Engineer: I have two chains to discuss. The target is the crossover junction endodeoxyribonuclease RuvC, possibly just one domain of it, with this sequence: MLGSVVKVLGIDPGLSATGFGLIDGDLKVLDYGVVKTRKGDLGERLSKIYDAVEGLLETHRPTWAVLESVIYHKNVNSALLLGAARGVTLLALHRKKVRIAEFSPTAVKLAVTGNGRASKGQVAYMVKRIFGLEESDLQDHITDALAVALTLVLKGNDLLA
The binder is an 88-residue miniprotein, and the incumbent to begin with is this one: DKERYREKVIMLLNPKIKMGNINLKFVEEEIGDKDAIKKLKKIIKKLKKALKKAKTGDAKKEFKKGSKLQKKLMKIFDKIYMPFVDKQ

Structure prediction before any mutation:
Amino acid sequence: MLGSVVKVLGIDPGLSATGFGLIDGDLKVLDYGVVKTRKGDLGERLSKIYDAVEGLLETHRPTWAVLESVIYHKNVNSALLLGAARGVTLLALHRKKVRIAEFSPTAVKLAVTGNGRASKGQVAYMVKRIFGLEESDLQDHITDALAVALTLVLKGNDLLA
Amino acid sequence: DKERYREKVIMLLNPKIKMGNINLKFVEEEIGDKDAIKKLKKIIKKLKKALKKAKTGDAKKEFKKGSKLQKKLMKIFDKIYMPFVDKQ
């Protein structure tokens, strides 16, 4: 099984912006982007996220999808909206029978930088260097999505199963 | 079967080597710490040896060795990388 056959889709859910990054087992970036939604009806915004994720799955047919696990959120309203965006993402993944892995924020930071307490800026800097994207103006949602995908490939245990 | 498992191990050891080379290149080009460069080169050499042994030997054993080597590599890199990035 060649590394280029394994495709890992990282997703950083958010109601206003959902980031995604697709890499292969050789650490090549195959695609990335952000799904944005405008203020308005929550159902319409969630439907847009669901449809966009479903489209990514149909286009790329990843072997795995990876998300960051939710540990703590200080703002209740932000937590509810994040949960809704995450929920429709997981639903799309499940309906397309994509295998799902989750990693804590600490695990992602450790895998990318060697430091579980790294800042988001330190993670973003390292992601850009690993993937040769230093000259790209990437939003944090994209680097976060690439980071969680990278974590699965580097750990590899789930891919052995 | 054993051959599919072996192929997966080989596939997963390659990105560990690639990550190691990326980190080494960063230290060589941006930081220049000669002691860290030597240590990183030694670990990368051991990762490459584990990959070779996985092709014909105990793939499960070599994957575990590769995972430990990667953690060691990232620990060394963290000691150098974080102070450097914080100054940027």
Where on RuvC does the binder sit?

Analyst: On a largely greasy surface built from several stretches of the target. Leu2, Gly3 and Val6 lie near its start, Gly25 to Leu27 form a loop, and Leu110 to Asn115 follow. Then come a helical stretch from Gln122 to Ile130 and the tail from Val153 to Ala161. The binder covers these with helix 1 and helix 3. On helix 1, Met11 packs against Leu2, Gly3 and Val6, while Phe26 covers Tyr125 and Arg129. On helix 3, Phe77 meets Met126, and Asp78 hydrogen-bonds with Asn115.

Engineer: How firmly is any of this known?

Analyst: The structures and the effects on binding are all computed; nobody has measured them at the bench. Each design below is compared with the incumbent of its moment.

Engineer: Start with helix 1 of the binder, where Ile22 packs against the target's Ile130. If we introduced tryptophan in place of Ile22, should we expect the binder to improve?

Analyst: No, expect a steep decline, so the incumbent stays. Trp22 still reaches Ile130 and adds Leu27, but binder Lys18 loses its packing on Leu27, and Tyr81 loses Thr113 and a hydrogen bond to the backbone of Gln122. The likely reason is size: the large indole seems to cost neighboring contacts more than it adds.

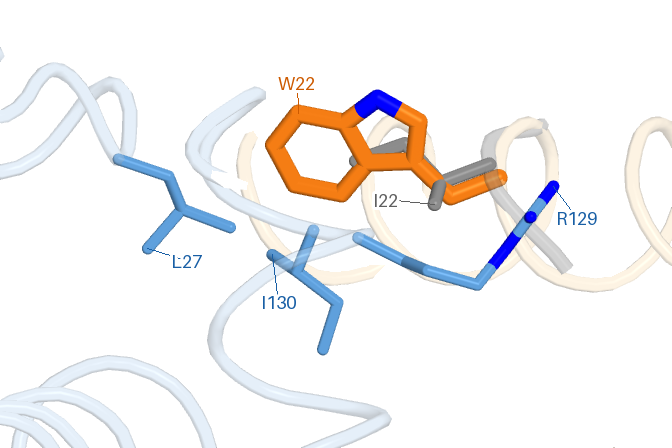
Tryptophan in place of binder Ile22, with the old side chain in gray, the new one in orange and target residues Leu27, Arg129 and Ile130 in blue. Only one of the repeated predictions is pictured each time, with dashes for its possible hydrogen bonds; the text goes by what most predictions agree on, which may be fewer bonds.

Engineer: One position along, Asn23 only grazes the target's Met126. Does arginine in place of Asn23 weaken the interaction between the binder and the target?

Analyst: Yes, the predicted interaction is weaker, and Asn23 is retained. The odd part is that Arg23 gains hydrogen bonds to the backbone of Ala111 and Val112. Perhaps burying a charge beside greasy residues costs more than those bonds return, though the contacts alone don't settle it.

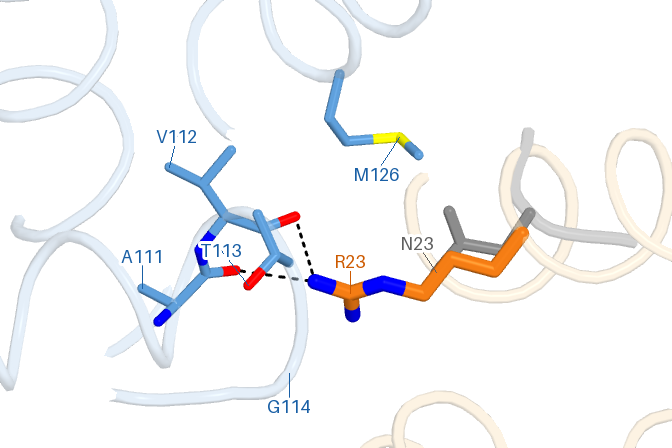
Arginine in place of binder Asn23, near target residues Ala111, Val112, Thr113, Gly114 and Met126.

Engineer: Back to Ile22 and its packing on Ile130. Is the design with methionine in place of Ile22 expected to keep, gain or lose binding to the target?

Analyst: It is likely to lose binding, though less dramatically than the tryptophan design, and Ile22 stays. Met22 still packs on Ile130, while Met82 of the binder gives up Asn115. Methionine is also greasy, so greasiness alone isn't enough here; its longer, more flexible chain may simply suit the spot less well than compact isoleucine.

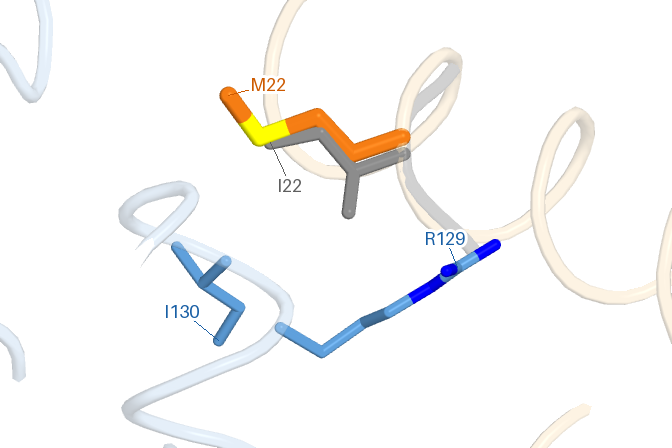
Methionine in place of binder Ile22, near target residues Arg129 and Ile130.

Engineer: On helix 3, Phe63 packs against Gly156 and Leu160 in the target's tail. If isoleucine replaced Phe63, would the binder be expected to improve?

Analyst: No, a decline is predicted, and the phenylalanine remains. Ile63 touches Asn157 instead of Gly156 and Leu160. On helix 1, Lys8 loses its hydrogen bond to the backbone of Ala161, Leu12 loses Leu159, and Pro15 loses Leu27. A smaller side chain without the flat ring probably leaves this part of the tail poorly covered.

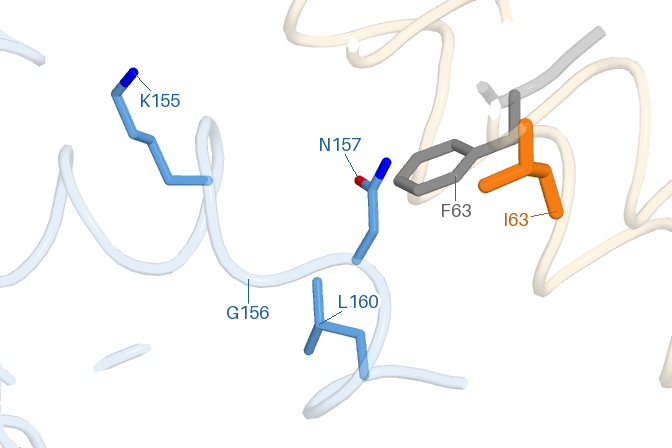
Isoleucine in place of binder Phe63, near target residues Lys155, Gly156, Asn157 and Leu160.

Engineer: Leu12, on helix 1, lies against Gly156, Leu159 and Leu160. Does glutamine in place of Leu12 weaken the interaction?

Analyst: Yes, and by a wide margin in the predictions, so Leu12 is kept. Gln12 hydrogen-bonds to the backbone of Gly156 and still packs on Gly156 and Leu160, but it drops Leu159, and Lys8 loses its bond to the backbone of Ala161. A long polar side chain among leucines is a plausible culprit, since one new hydrogen bond may not repay the cost of burying an amide.

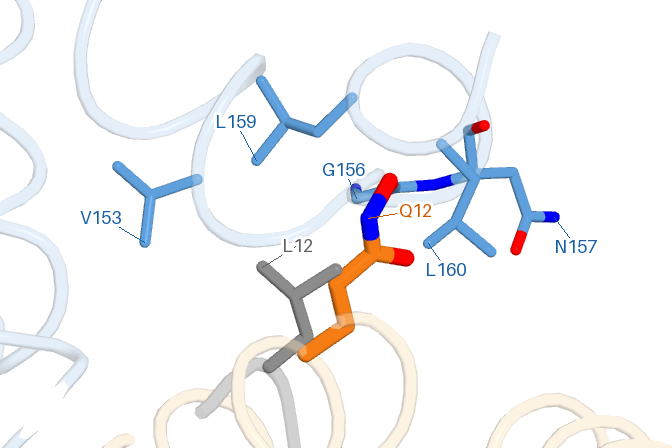
Glutamine in place of binder Leu12, near target residues Val153, Gly156, Asn157, Leu159 and Leu160.

Engineer: Asn23 is still in the incumbent, grazing Met126. What about leucine in its place: would you expect that design to keep, gain or lose binding?

Analyst: It is likely to gain binding, and Leu23 is carried forward. The contacts explain little of this. Leu23 touches Met126 as lightly as asparagine did, Phe63 picks up Asn157, and yet Lys18 loses its contacts with Asp26 and Leu27 and Tyr81 loses Thr113. One inference is that a greasy side chain is more at ease beside Met126 than a polar or charged one.

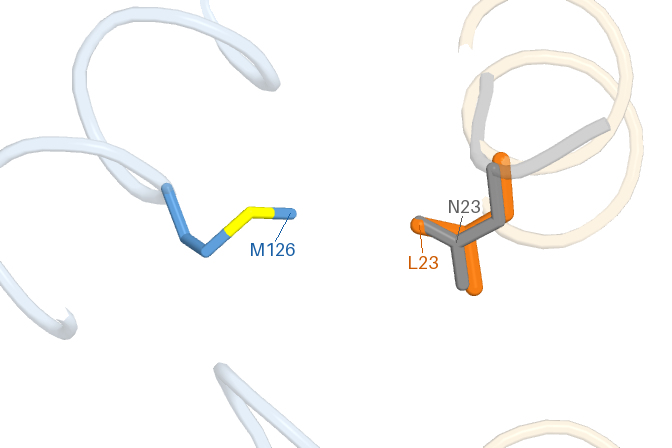
Leucine in place of binder Asn23, near target residue Met126.

Engineer: With Leu23 in the incumbent, look at Gln70 on helix 3, which has only a faint contact with Leu154. If we introduced leucine there, should we expect improvement?

Analyst: Yes, improvement is expected, and Leu70 joins Leu23 in the incumbent. The new side chain packs properly on Leu154. That is easy to rationalize: a greasy side chain suits a greasy neighbor better than an amide does.

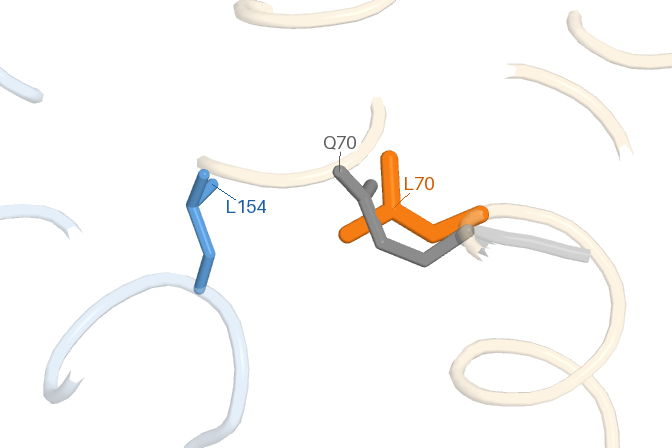
Leucine in place of binder Gln70, near target residue Leu154.

Engineer: Near the start of helix 1, Glu7 packs on Leu2. Does lysine in place of Glu7, which reverses the charge, weaken the interaction?

Analyst: No, the predicted interaction is essentially unaffected, and the incumbent keeps Glu7. Lys7 has no lasting contact with the target, so the touch on Leu2 was probably contributing little.

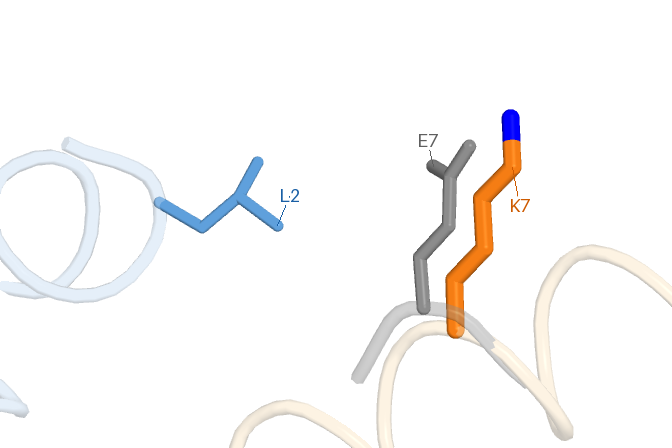
Lysine in place of binder Glu7, near target residue Leu2.

Engineer: Pro15 is also on helix 1, packed against Leu27 and Val153. How would alanine in place of Pro15 be expected to fare: binding kept, gained or lost?

Analyst: Gained, according to the predictions, so Ala15 is carried forward with Leu23 and Leu70. Ala15 keeps Leu27 but gives up Val153. Around it, Lys8 now packs on Leu2 and hydrogen-bonds to the backbone of Leu159 rather than that of Ala161, and Val9 reaches Leu160. Proline fits poorly within a helix and alanine fits well, so helix 1 may settle better against the target.

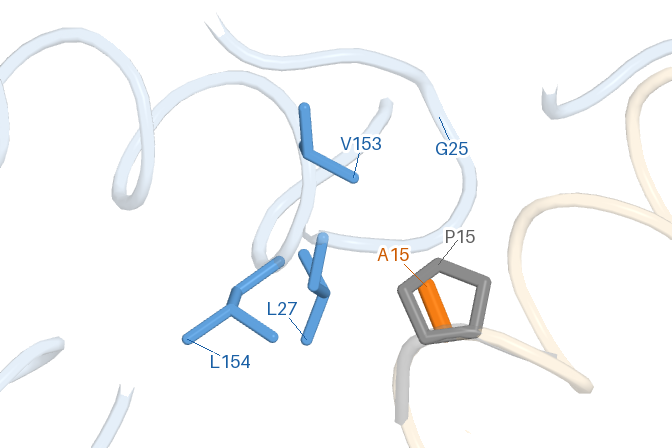
Alanine in place of binder Pro15, near target residues Gly25, Leu27, Val153 and Leu154.

Engineer: Lys8 now packs on Leu2 and Leu160 and bonds to the backbone of Leu159. If leucine replaced it, should the binder improve?

Analyst: No meaningful change is expected, and Lys8 stays. Leu8 still packs on both leucines but cannot make the hydrogen bond. Greasy contact and the lost bond may roughly cancel.

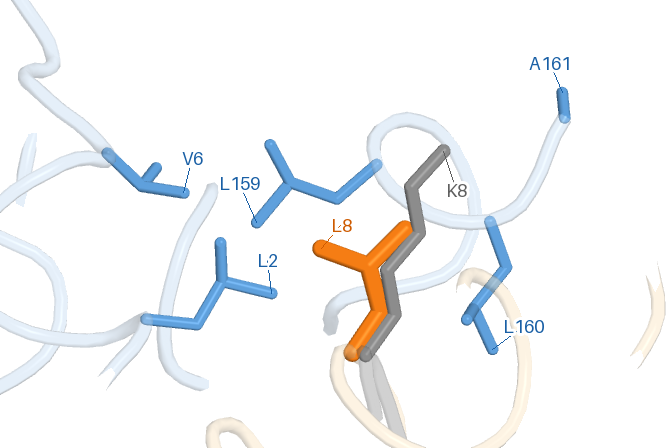
Leucine in place of binder Lys8, near target residues Leu2, Val6, Leu159, Leu160 and Ala161.

Engineer: Met19 packs against Ile130 and Leu154 from helix 1. Does valine in place of Met19 weaken the interaction?

Analyst: No, it is predicted to hold about level, so the methionine remains. Val19 meets the same two residues. Elsewhere Leu12 gains Val153, Ile22 gains Arg129 and Leu23 gains Met126, while Met74 loses Gly114 and Tyr81 loses Met126. A shorter greasy side chain seems to serve here too.

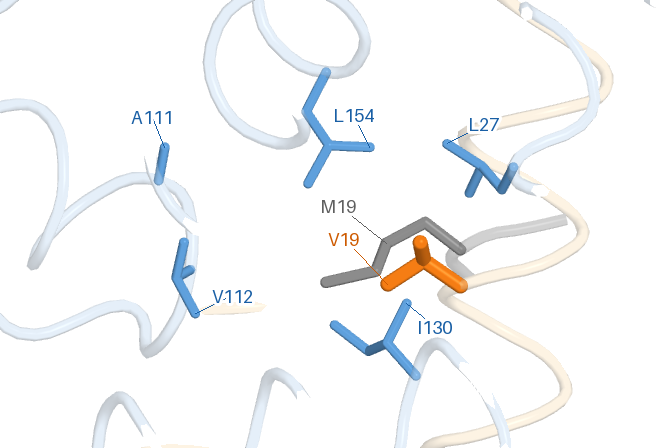
Valine in place of binder Met19, near target residues Leu27, Ala111, Val112, Ile130 and Leu154.

Engineer: At the beginning of helix 1, Tyr5 packs on Leu160. Is isoleucine in place of Tyr5 likely to keep, gain or lose binding?

Analyst: Likely to keep it, with no case for replacing the incumbent. Ile5 makes only slight contact with Leu160, which suggests that the tyrosine ring's packing there adds little to the predicted binding.

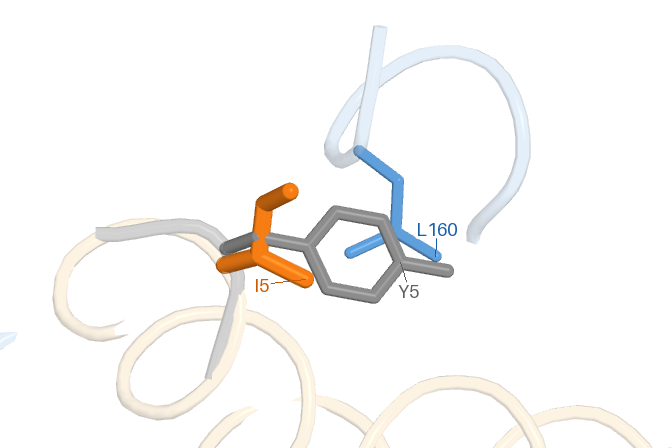
Isoleucine in place of binder Tyr5, near target residue Leu160.

Engineer: Met82 on helix 3 packs against Gln122. Would isoleucine in place of Met82 be expected to improve the binder?

Analyst: No, expect it to perform about the same; Met82 stays. Ile82 has light contact with Asn115 and Gln122. Both side chains are greasy and both neighbors polar, so neither may have much to gain.

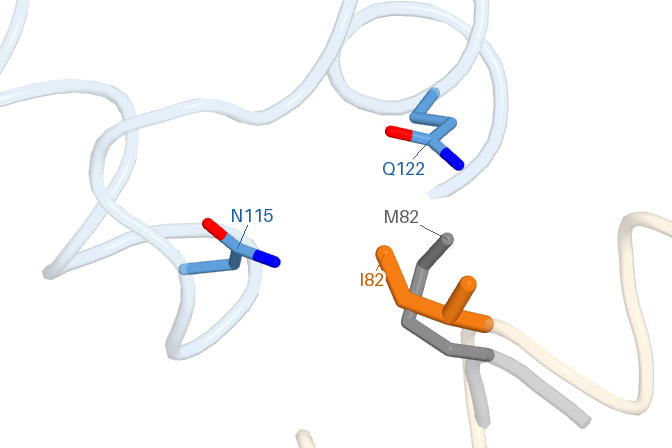
Isoleucine in place of binder Met82, near target residues Asn115 and Gln122.

Engineer: Ser67, also on helix 3, just reaches Lys155. Does glutamine in place of Ser67 weaken the interaction?

Analyst: No, but it doesn't tighten it either in the predictions, and Ser67 is kept. Gln67 hydrogen-bonds to the backbone of Lys155 and to Asn157. Those bonds may do little more than replace ones that the same groups would make with water.

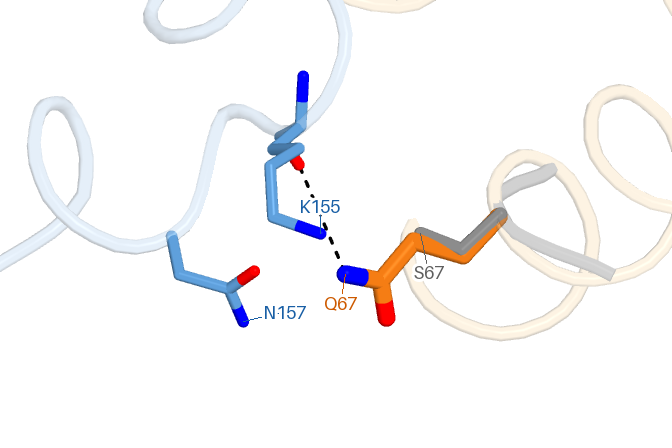
Glutamine in place of binder Ser67, near target residues Lys155 and Asn157.

Engineer: Leu12 still packs on Gly156, Leu159 and Leu160. With threonine there instead, should we expect binding to be kept, gained or lost?

Analyst: Kept, by the predictions, and the incumbent retains leucine. Thr12 has only slight contact with Gly156 and Leu159, though Met11 gains Leu159. Set beside the glutamine result, this suggests that a small, partly greasy side chain is tolerated where a long polar one is not. The comparison is loose, because the two were tried in different incumbents.

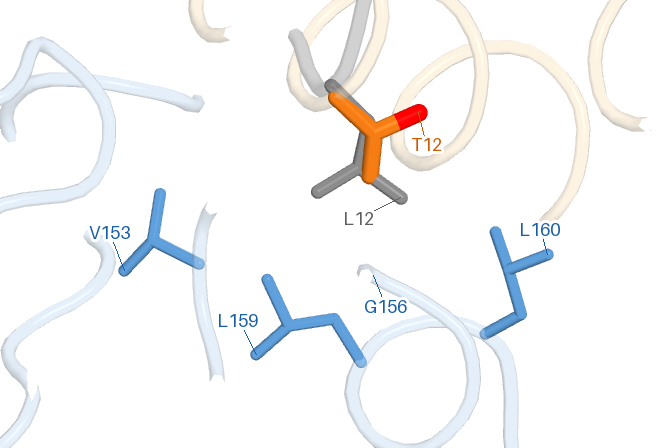
Threonine in place of binder Leu12, near target residues Val153, Gly156, Leu159 and Leu160.

Engineer: Lys8 again, with its packing on Leu2 and Leu160 and its bond to the backbone of Leu159. If we introduced arginine, should we expect improvement?

Analyst: No, expect no real difference, and Lys8 is retained. Arg8 packs on Leu2 and hydrogen-bonds to the backbone of Ala161, but leaves Leu160. It keeps the positive charge and swaps one backbone partner for another, so a level result is unsurprising.

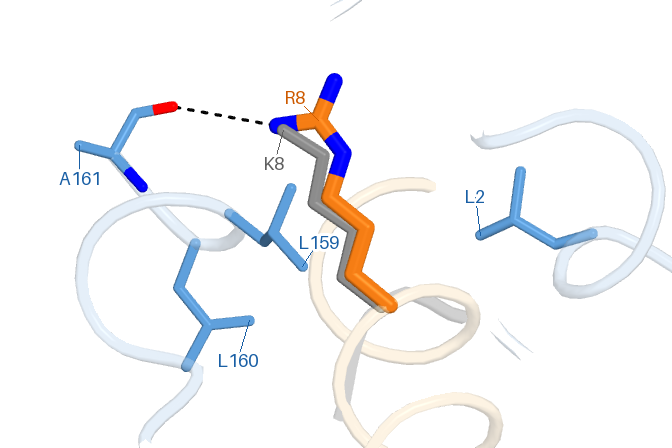
Arginine in place of binder Lys8, near target residues Leu2, Leu159, Leu160 and Ala161.

Engineer: Lys18 in the incumbent packs on Leu27 and hydrogen-bonds to the backbone of Asp26. Does alanine in place of Lys18 weaken the interaction?

Analyst: Yes, weaker binding is predicted, and Lys18 stays. Ala18 hardly meets Asp26 or Leu27. Lys8 and Met11 also lose Leu2, and Ala15 loses Leu27. Alanine is too short to replace the lysine's reach and has no charge to offer near Asp26, which probably accounts for part of the loss.

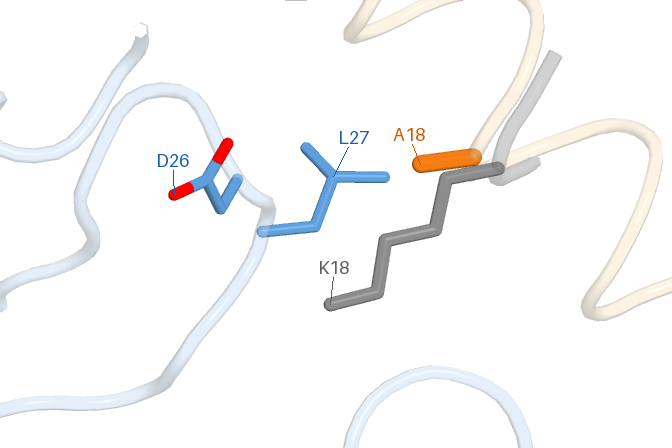
Alanine in place of binder Lys18, near target residues Asp26 and Leu27.

Engineer: That completes the substitutions. Which design stands at the end?

Analyst: The one carrying Leu23, Leu70 and Ala15, predicted to bind far better than the starting design. Its full sequence is: DKERYREKVIMLLNAKIKMGNILLKFVEEEIGDKDAIKKLKKIIKKLKKALKKAKTGDAKKEFKKGSKLLKKLMKIFDKIYMPFVDKQ

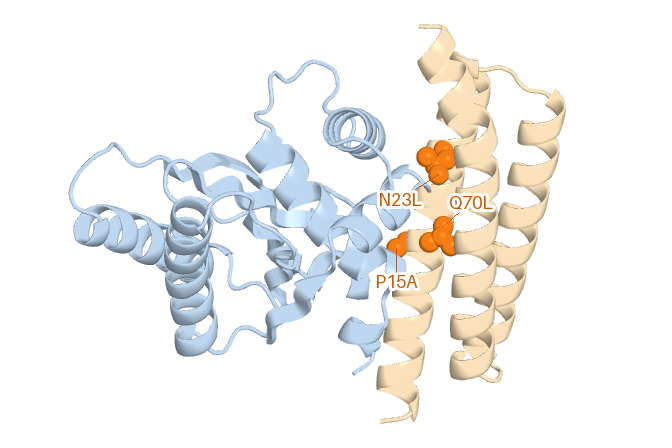
The whole final complex, with the target in pale blue, the binder in pale orange and the side chains that differ from the start as orange spheres.

Engineer: What, then, does this target want from a binder?

Analyst: The predictions favor greasy side chains over most of the surface, chosen for size as well as character. Ile22 against Ile130 is the clearest case, since both tryptophan and methionine do worse. Phe63 should keep its aromatic ring over the tail around Gly156 and Leu160, at least in preference to isoleucine. Leucine is favored at position 70, against Leu154, and at position 23, near Met126, where arginine does worse than asparagine, though contacts explain that second gain poorly.

Engineer: And the rest of helix 1?

Analyst: Alanine is favored over proline at position 15, and a lysine at position 18 that can reach Leu27 and the backbone of Asp26 over alanine. That last point carries some doubt, because the Leu23 design improved even while its model lacked those lysine contacts. Position 12 accepts leucine or threonine but not glutamine. Positions 5, 7, 8, 19, 67 and 82 look forgiving of the substitutions tried, so they offer little leverage.

Engineer: What should a designer avoid?

Analyst: Long polar or charged side chains in the greasy parts of the site, even when they promise a new hydrogen bond: Arg23 and Gln12 both gain such bonds and are still predicted to bind less well. Avoid oversized side chains at position 22 too. A longer list of contacts is no guarantee of stronger predicted binding.